# Side-chain preferences of a minibinder against a cystathionine beta-synthase core domain protein

A loop tyrosine stands out in the largely helical binding site of the target, a cystathionine beta-synthase core domain protein from Pirellulaceae. The rest of the site mixes hydrophobic patches with charged side chains.

Target sequence: MTTFAKGDEAVEAWMSTSISAVDREATVRDVLELMKSKNVSSIPVVDSEGNVVGIVTRGDLANVVLSTDQILDSDYPHFEDCLWAVELIQRRFGTDKVTEVMSENVALVHPETTMNDAAKQMADDGFHHLAVTKNKKLLGMLSASDFVRLVAGGSGGKDAGA

Starting minibinder, 81 residues: SEEIRRKYERLIHIAKFFRDHYSQHGPPQFAARIIRNYNDIINAARDLIRAIPSMSDIDLLVELLFLRLDLFKAVDFSQSL

Modelled complex:
Amino acid sequence: MTTFAKGDEAVEAWMSTSISAVDREATVRDVLELMKSKNVSSIPVVDSEGNVVGIVTRGDLANVVLSTDQILDSDYPHFEDCLWAVELIQRRFGTDKVTEVMSENVALVHPETTMNDAAKQMADDGFHHLAVTKNKKLLGMLSASDFVRLVAGGSGGKDAGA
Amino acid sequence: SEEIRRKYERLIHIAKFFRDHYSQHGPPQFAARIIRNYNDIINAARDLIRAIPSMSDIDLLVELLFLRLDLFKAVDFSQSL
Repeated sequence: MTTFAKGDEAVEAWMSTSISAVDREATVRDVLELMKSKNVSSIPVVDSEGNVVGIVTRGDLANVVLSTDQILDSDYPHFEDCLWAVELIQRRFGTDKVTEVMSENVALVHPETTMNDAAKQMADDGFHHLAVTKNKKLLGMLSASDFVRLVAGGSGGKDAGA
Repeated sequence: SEEIRRKYERLIHIAKFFRDHYSQHGPPQFAARIIRNYNDIINAARDLIRAIPSMSDIDLLVELLFLRLDLFKAVDFSQSL
């Protein structure tokens, strides 16, 4: 773990507060479209009270492909086969809820946690994103790109970044 | 990996099949848009195949999922005509 000039600053000074989150009723399609449109690599999942209940990461989405292809692993020599493949994809996107694919093991930190301590947690536990919470409510997201900004001598704040 | 290349080649095969089918059997005023929709998917898939040596498996699988969403949207548009 490295210590930088601004590493003693709190995560709330560096976290993204323009949070792109979904509720428990969102579909896999909703998450994909949001991830693409906002250019973010993870989407927190919240309940009706704003409490974090999960996160969808790029790894979780890769698993959607792998699980779908256990079913789709066949040849498509005819038009009808291609139609069936697309219909299966549509069903997975349109009906599977985010809660079926999300990670419930969400790395949480308090807003007053230092950037140095957050970096240690991400490195030790292998997380690439931390949800910043207070009283169970999602306040922001911290990602590896926030540490790139800190190391590059950037300013704290809610700069857009994925 | 060879498995990921096969997944992209399968996507290209399906996209070409739908492109050729709907551009030939749909209203002529939409033929160019139909061809463009599927060619964009095919070309993006070809670019990603060339990028396999330089991209992680997770990234390649996520990009494949985005292209599958694009394919679904293209097929849905074609069927609505």

Binder helix 1 runs past this tyrosine, target Tyr76, to target Phe79 and Cys82. Binder helix 3 covers target Leu32, Val65 and Phe93 and forms salt bridges with target Glu33, Arg58 and Asp69. All structures and mutational effects described here are computed, not measured. Each variant is compared with its parent, the best design up to that point.

## Variant 1

Lys7→Trp with Ile14→Val, both in binder helix 1, lowers predicted affinity. The lysine's salt bridge to target Asp69 gives way to an indole lying against target Val65, Leu66 and Asp69, while valine keeps the isoleucine's contacts with target Tyr76 and Cys82. The lost charge pair may be responsible, although binder Arg6 gains one with target Asp73.

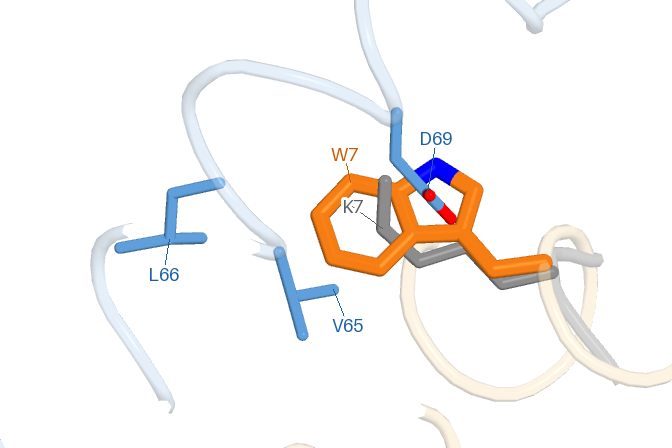
Binder Lys7→Trp, with the old side chain in gray, the new in orange, and target Val65, Leu66 and Asp69 in blue. Throughout, dashed lines are the polar contacts of just the one model drawn; the text goes by what most predictions agree on, which may be fewer bonds.

## Variant 2

Phe18→Met with Val75→Ser is predicted to be tolerated, but offers no gain and is not retained. In binder helix 1, methionine reaches the same patch as the ring, target Phe79, Cys82, Leu83 and Val86, suggesting that a flexible hydrophobic chain can serve here. In helix 3, serine gives up only a marginal contact with target Val86.

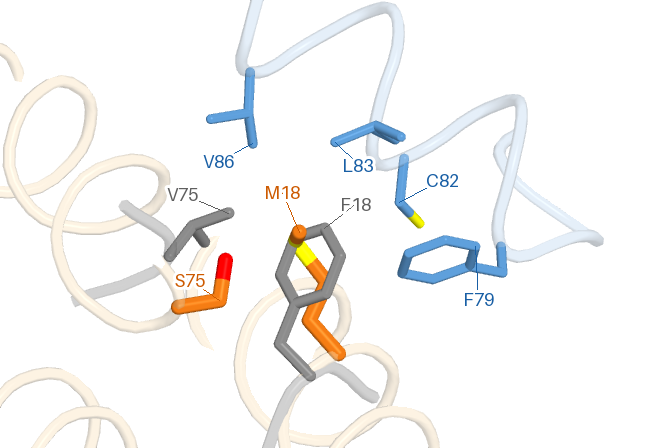
Binder Phe18→Met and Val75→Ser with target Phe79, Cys82, Leu83 and Val86.

## Variant 3

Computed binding goes down with Tyr22→Phe and Leu61→Ile. Either ring at binder position 22 merely grazes target Phe79. In helix 3, binder Leu61 spans target Ala62, Val65 and Leu66, whereas isoleucine, which branches nearer the backbone, misses the last of these. That reduced coverage is a plausible cause.

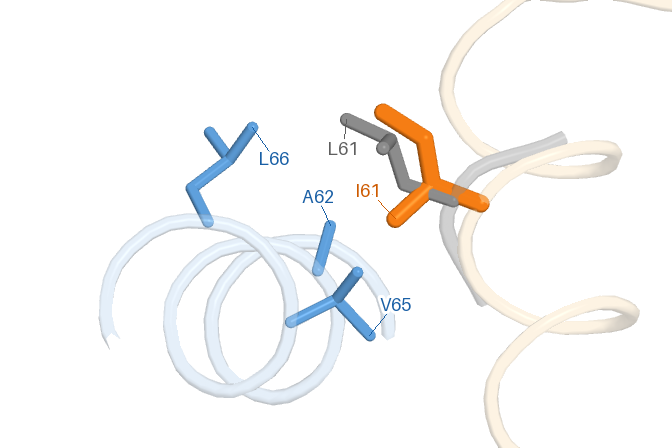
Binder Leu61→Ile beside target Ala62, Val65 and Leu66.

## Variant 4

Leu65→Val with Leu69→Ala is predicted to weaken binding. Both shorten side chains in binder helix 3. The valine keeps target Leu32, Val65 and Phe93 but loses target Leu61. The alanine only brushes target Arg29 and Leu32, where leucine rests against both and against target Glu33. Trimming these neighboring turns together may remove too much nonpolar contact.

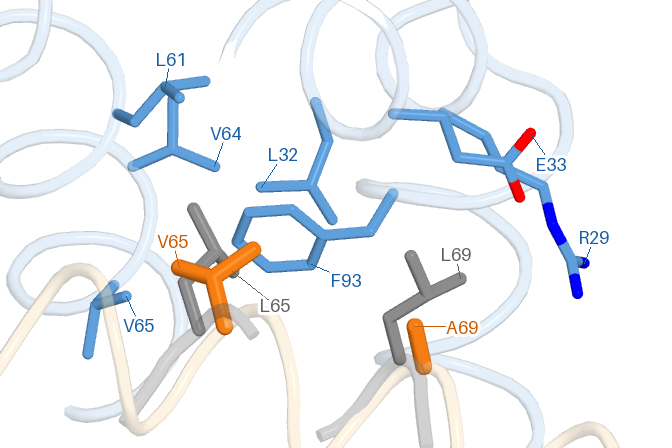
Binder Leu65→Val and Leu69→Ala facing target Arg29, Leu32, Glu33, Leu61, Val65 and Phe93.

## Variant 5

With Asp59→Gln and Val62→Trp in binder helix 3, predicted affinity is far lower. The aspartate's salt bridge to target Arg58 disappears, and glutamine finds no lasting partner. Valine lies against that same arginine, while tryptophan extends to target Leu32, Met35 and Leu61 as well. Lost charge pairing, crowding by the indole, or both could outweigh this wider contact.

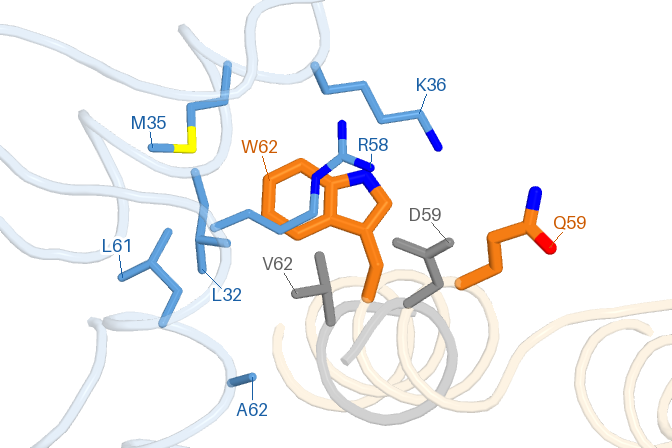
Binder Asp59→Gln and Val62→Trp with target Leu32, Met35, Arg58 and Leu61.

## Variant 6

Arg10→Gly with Leu69→Val leaves computed binding about the same, and the parent stays. Glycine in binder helix 1 forfeits a salt bridge to target Asp73 and contact with target Tyr76. In helix 3, valine keeps target Leu32 and trades target Arg29 and Glu33 for Phe93. Either binder Arg10 contributes little or the valine offsets its loss.

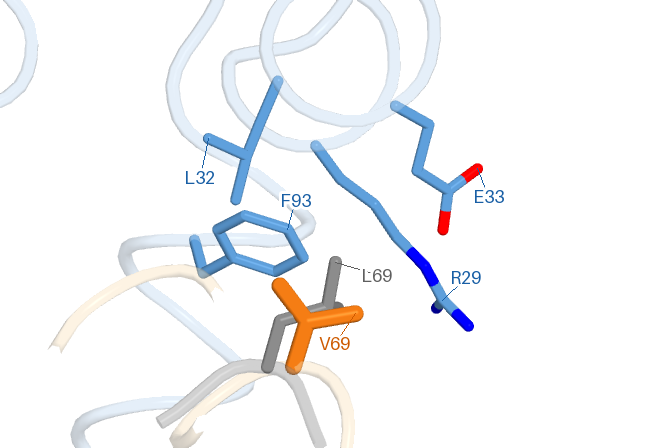
Binder Leu69→Val near target Arg29, Leu32, Glu33 and Phe93.

## Variant 7

Leu65→Ala with Asp76→Glu is predicted to strengthen binding, and this variant becomes the parent. Binder Asp76, late in helix 3, has no stable partner, but glutamate, longer by a methylene, forms a salt bridge with target Arg29. Alanine retains target Phe93 while releasing target Leu32, Leu61 and Val65. The new charge pair may help, or the smaller residue may let the helix settle better; the two effects are not separated.

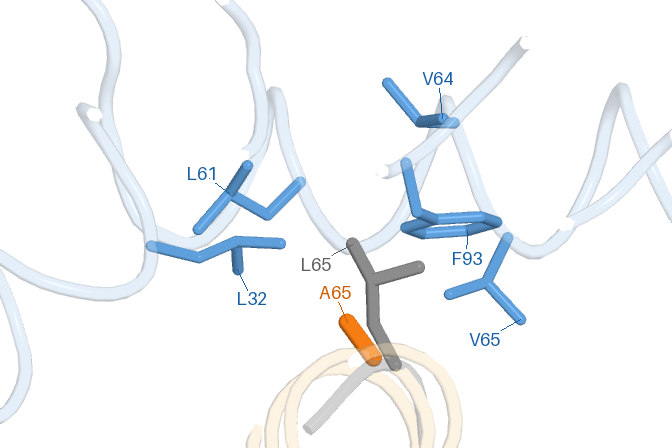
Binder Leu65→Ala among target Leu32, Leu61, Val65 and Phe93.

## Variant 8

The helix 1 pair Lys7→Asn and Arg10→Leu is computed to be unfavorable. In the parent, these binder residues form salt bridges with target Asp69 and Asp73, respectively. Asparagine substitutes a hydrogen bond to the former, and leucine rests on target Tyr76 instead. Removing both positive charges probably makes the helix a poorer match for this acidic stretch.

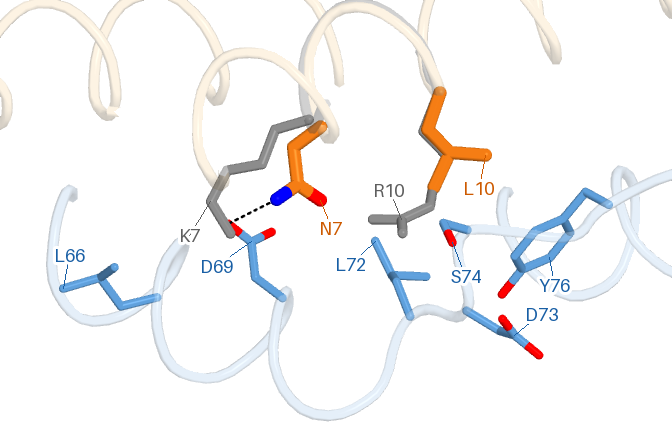
Binder Lys7→Asn and Arg10→Leu opposite target Asp69, Leu72, Asp73 and Tyr76.

## Variant 9

Predicted affinity is lower with Leu61→His and Glu76→Met in binder helix 3. Histidine meets the same target residues as leucine, Ala62, Val65 and Leu66, but sets a polar ring on a nonpolar surface. Methionine cannot keep the salt bridge to target Arg29, and binder Arg68 also loses target Phe93. Either mutation could explain the decline.

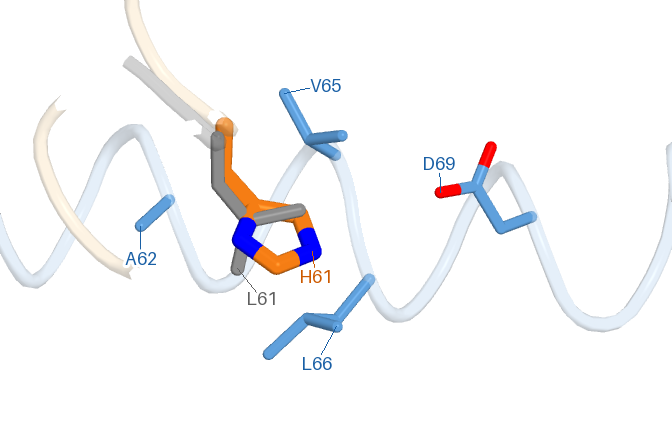
Binder Leu61→His with target Ala62, Val65, Leu66 and Asp69.

## Variant 10

Lys7→Trp with Leu61→Trp is predicted to be damaging. Binder Trp7 touches target Asp69, Leu72 and Asp73 but, as in variant 1, sacrifices the lysine's salt bridge. Binder Trp61 covers the same target Ala62, Val65 and Leu66 as leucine, so its bulk brings no new partner. The loss of the bridge from binder Lys73 to target Glu33 may add to the cost.

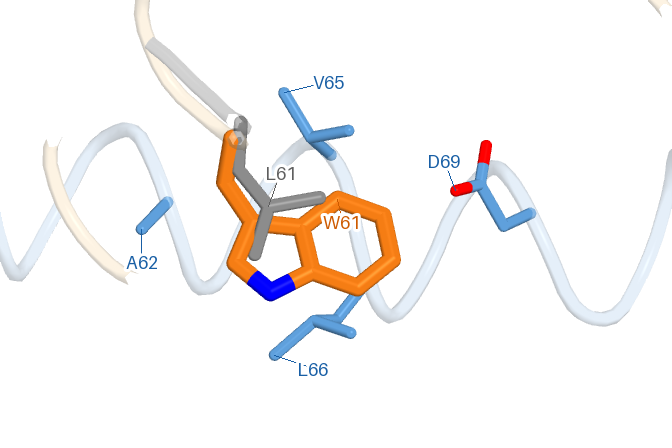
Binder Leu61→Trp beside target Ala62, Val65, Leu66 and Asp69.

## Variant 11

Combining Phe18→Leu with Val62→Gln sends computed binding down. In this parent, binder Phe18 contacts target Cys82, Leu83 and Val86, whereas leucine meets target Phe79 and Leu83. Binder Gln62 stays against target Arg58 but is longer and more polar than valine. The contacts alone do not show which change matters.

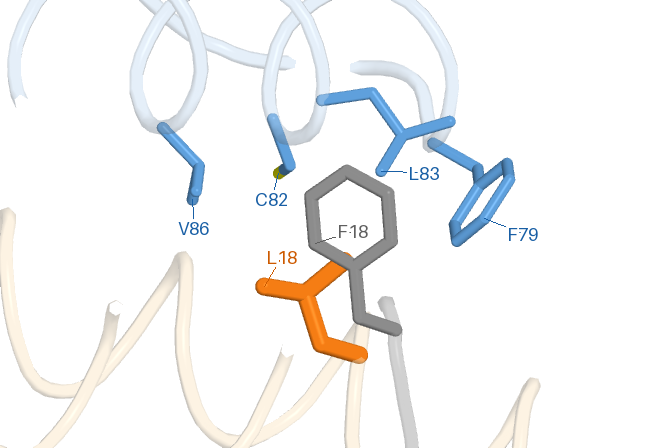
Binder Phe18→Leu facing target Phe79, Cys82, Leu83 and Val86.

## Variant 12

Phe17→Tyr with Ala65→Ser gives lower predicted affinity. The tyrosine in binder helix 1 keeps target Cys82, adds target Pro77, His78 and Phe79, and hydrogen-bonds to the proline's backbone. Serine in helix 3 touches target Leu32 as well as Phe93, which binder Arg68 no longer reaches. The added contacts do not explain the result, though burying the serine hydroxyl among hydrophobic groups may be costly.

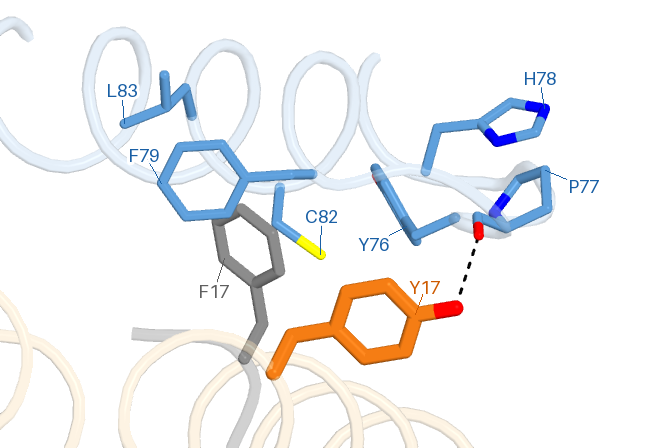
Binder Phe17→Tyr with target Pro77, His78, Phe79 and Cys82.

## Variant 13

Together, Ile14→Val and Arg68→His are predicted to weaken binding. Binder Arg68, in helix 3, pairs its charged tip with target Asp69 and lays its long chain against target Ile89 and Phe93. Histidine retains only the isoleucine contact. Binder Val14 still meets target Cys82 and adds Tyr76, making the arginine's loss the likelier cause, although Ile14→Val also accompanies the decline in variant 1.

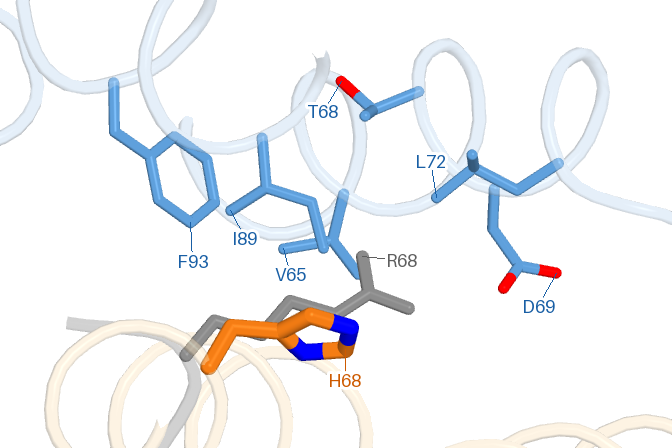
Binder Arg68→His near target Asp69, Ile89 and Phe93.

## Variant 14

With Leu69→Asp and Phe72→Val in binder helix 3, computed binding goes up, and both mutations pass into the new parent. Binder Asp69 gives up the leucine's contact with target Leu32, but forms a salt bridge with target Arg29 and touches target Phe93. It also sits near the like charge of target Glu33. Valine keeps target Gln90 and exchanges the ring's contact with target Arg29 for Ile89. An acid plausibly suits that arginine better than hydrophobic neighbors do, though neither mutation is tested alone.

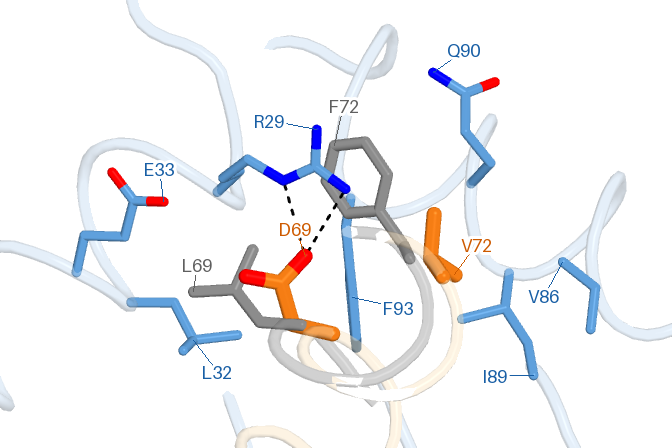
Binder Leu69→Asp and Phe72→Val with target Arg29, Leu32, Glu33, Ile89, Gln90 and Phe93.

## Variant 15

His13→Phe with Phe18→Leu leaves predicted affinity essentially unchanged, so neither is kept. In binder helix 1, the new phenylalanine leans on target Tyr76, which histidine only skims. Leucine holds target Phe79 and Cys82 but loses Leu83 and Val86, while binder Arg10 regains a salt bridge to target Asp73 that is absent in the parent. The gains and losses may cancel.

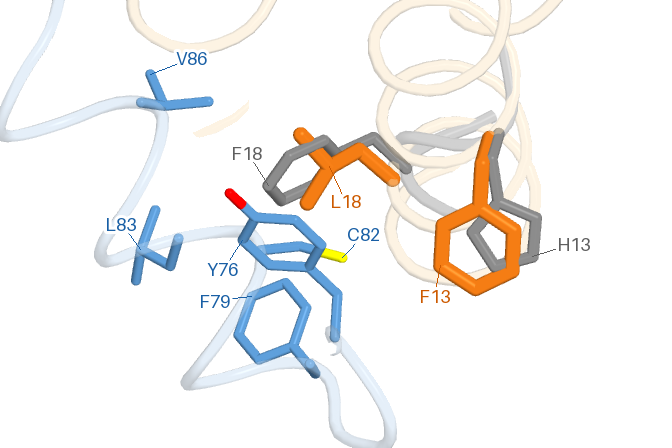
Binder His13→Phe and Phe18→Leu alongside target Tyr76, Phe79, Cys82, Leu83 and Val86.

## Variant 16

Phe17→Tyr with Ala65→Lys is predicted to be severely damaging. The binder cannot be placed reliably, so its new contacts are unknown. In the parent, binder Phe17 lies against target His78 and Cys82, and binder Ala65 lightly touches target Leu32, Val65 and Phe93. A long, charged chain probably fits that hydrophobic space poorly. Variant 12 supports this reading, since it carries the same tyrosine with a milder decline, albeit on a different parent.

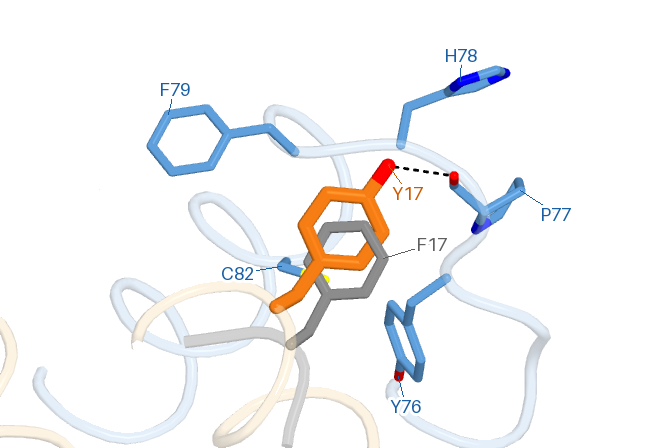
Binder Phe17→Tyr near target Tyr76, Pro77, His78, Phe79 and Cys82.

## Variant 17

Arg68→Met with Gln79→Ile is computed to be roughly neutral, and the parent stands. Methionine in binder helix 3 loses the salt bridge to target Asp69, yet keeps target Ile89 and Phe93 and adds target Val65 and Thr68. Binder position 79 loses only a faint contact with target Leu83. Set beside the histidine of variant 13, this suggests that nonpolar reach can compensate for charge at binder position 68.

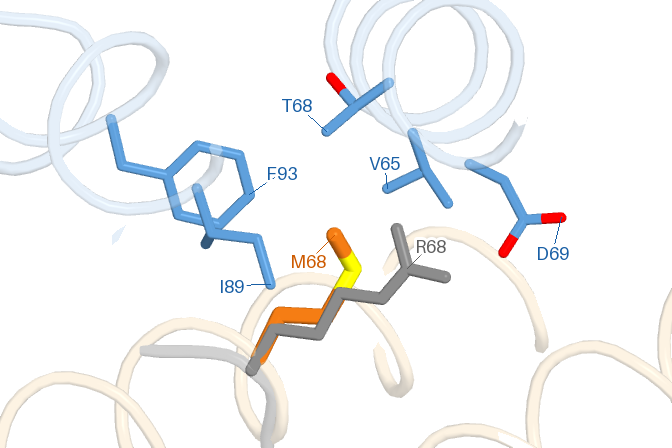
Binder Arg68→Met among target Val65, Thr68, Asp69, Ile89 and Phe93.

## The final design and what the target favors

The best design is variant 14, which carries Leu65→Ala, Leu69→Asp, Phe72→Val and Asp76→Glu, all in binder helix 3. Its predicted affinity is far higher than that of the start, and its interface is modelled with confidence.

Final sequence: SEEIRRKYERLIHIAKFFRDHYSQHGPPQFAARIIRNYNDIINAARDLIRAIPSMSDIDLLVELAFLRDDLVKAVEFSQSL

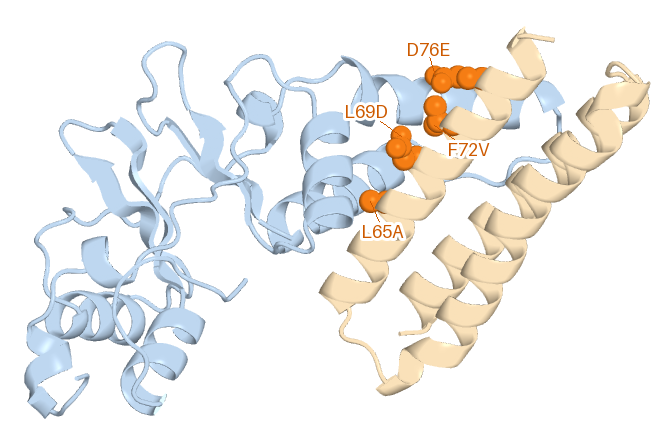
The final complex, with the target in pale blue, the binder in pale orange and side chains that differ from the start as orange spheres.

The predictions favor hydrophobic coverage bordered by complementary charges. On helix 1, binder Ile14, Phe17, Phe18 and His21 cover the target surface from Tyr76 to Val86, and methionine appears acceptable at position 18. On helix 3, leucine is preferred at binder position 61, opposite target Ala62, Val65 and Leu66, while binder Phe66 covers target Leu32 and Lys36. Small nonpolar residues appear to suit binder positions 62, 65 and 72, and position 68 favors a long chain that reaches target Ile89 and Phe93.

The favored charge pattern pairs binder Lys7 and Arg68 with target Asp69, binder Asp59 with target Arg58, and binder Lys73 with target Glu33. Both gains in predicted affinity bring an acid to target Arg29, first binder Glu76 and then binder Asp69, which holds that salt bridge in the final model.

Because the mutations come in pairs, individual penalties remain inferences. The predictions argue most strongly against lysine at binder position 65 and against a bulky residue at 62 combined with loss of the acid at 59. They also discourage removing the charge of binder Lys7 or replacing binder Leu61, and they give no reason to choose a side chain simply because it touches more of the target.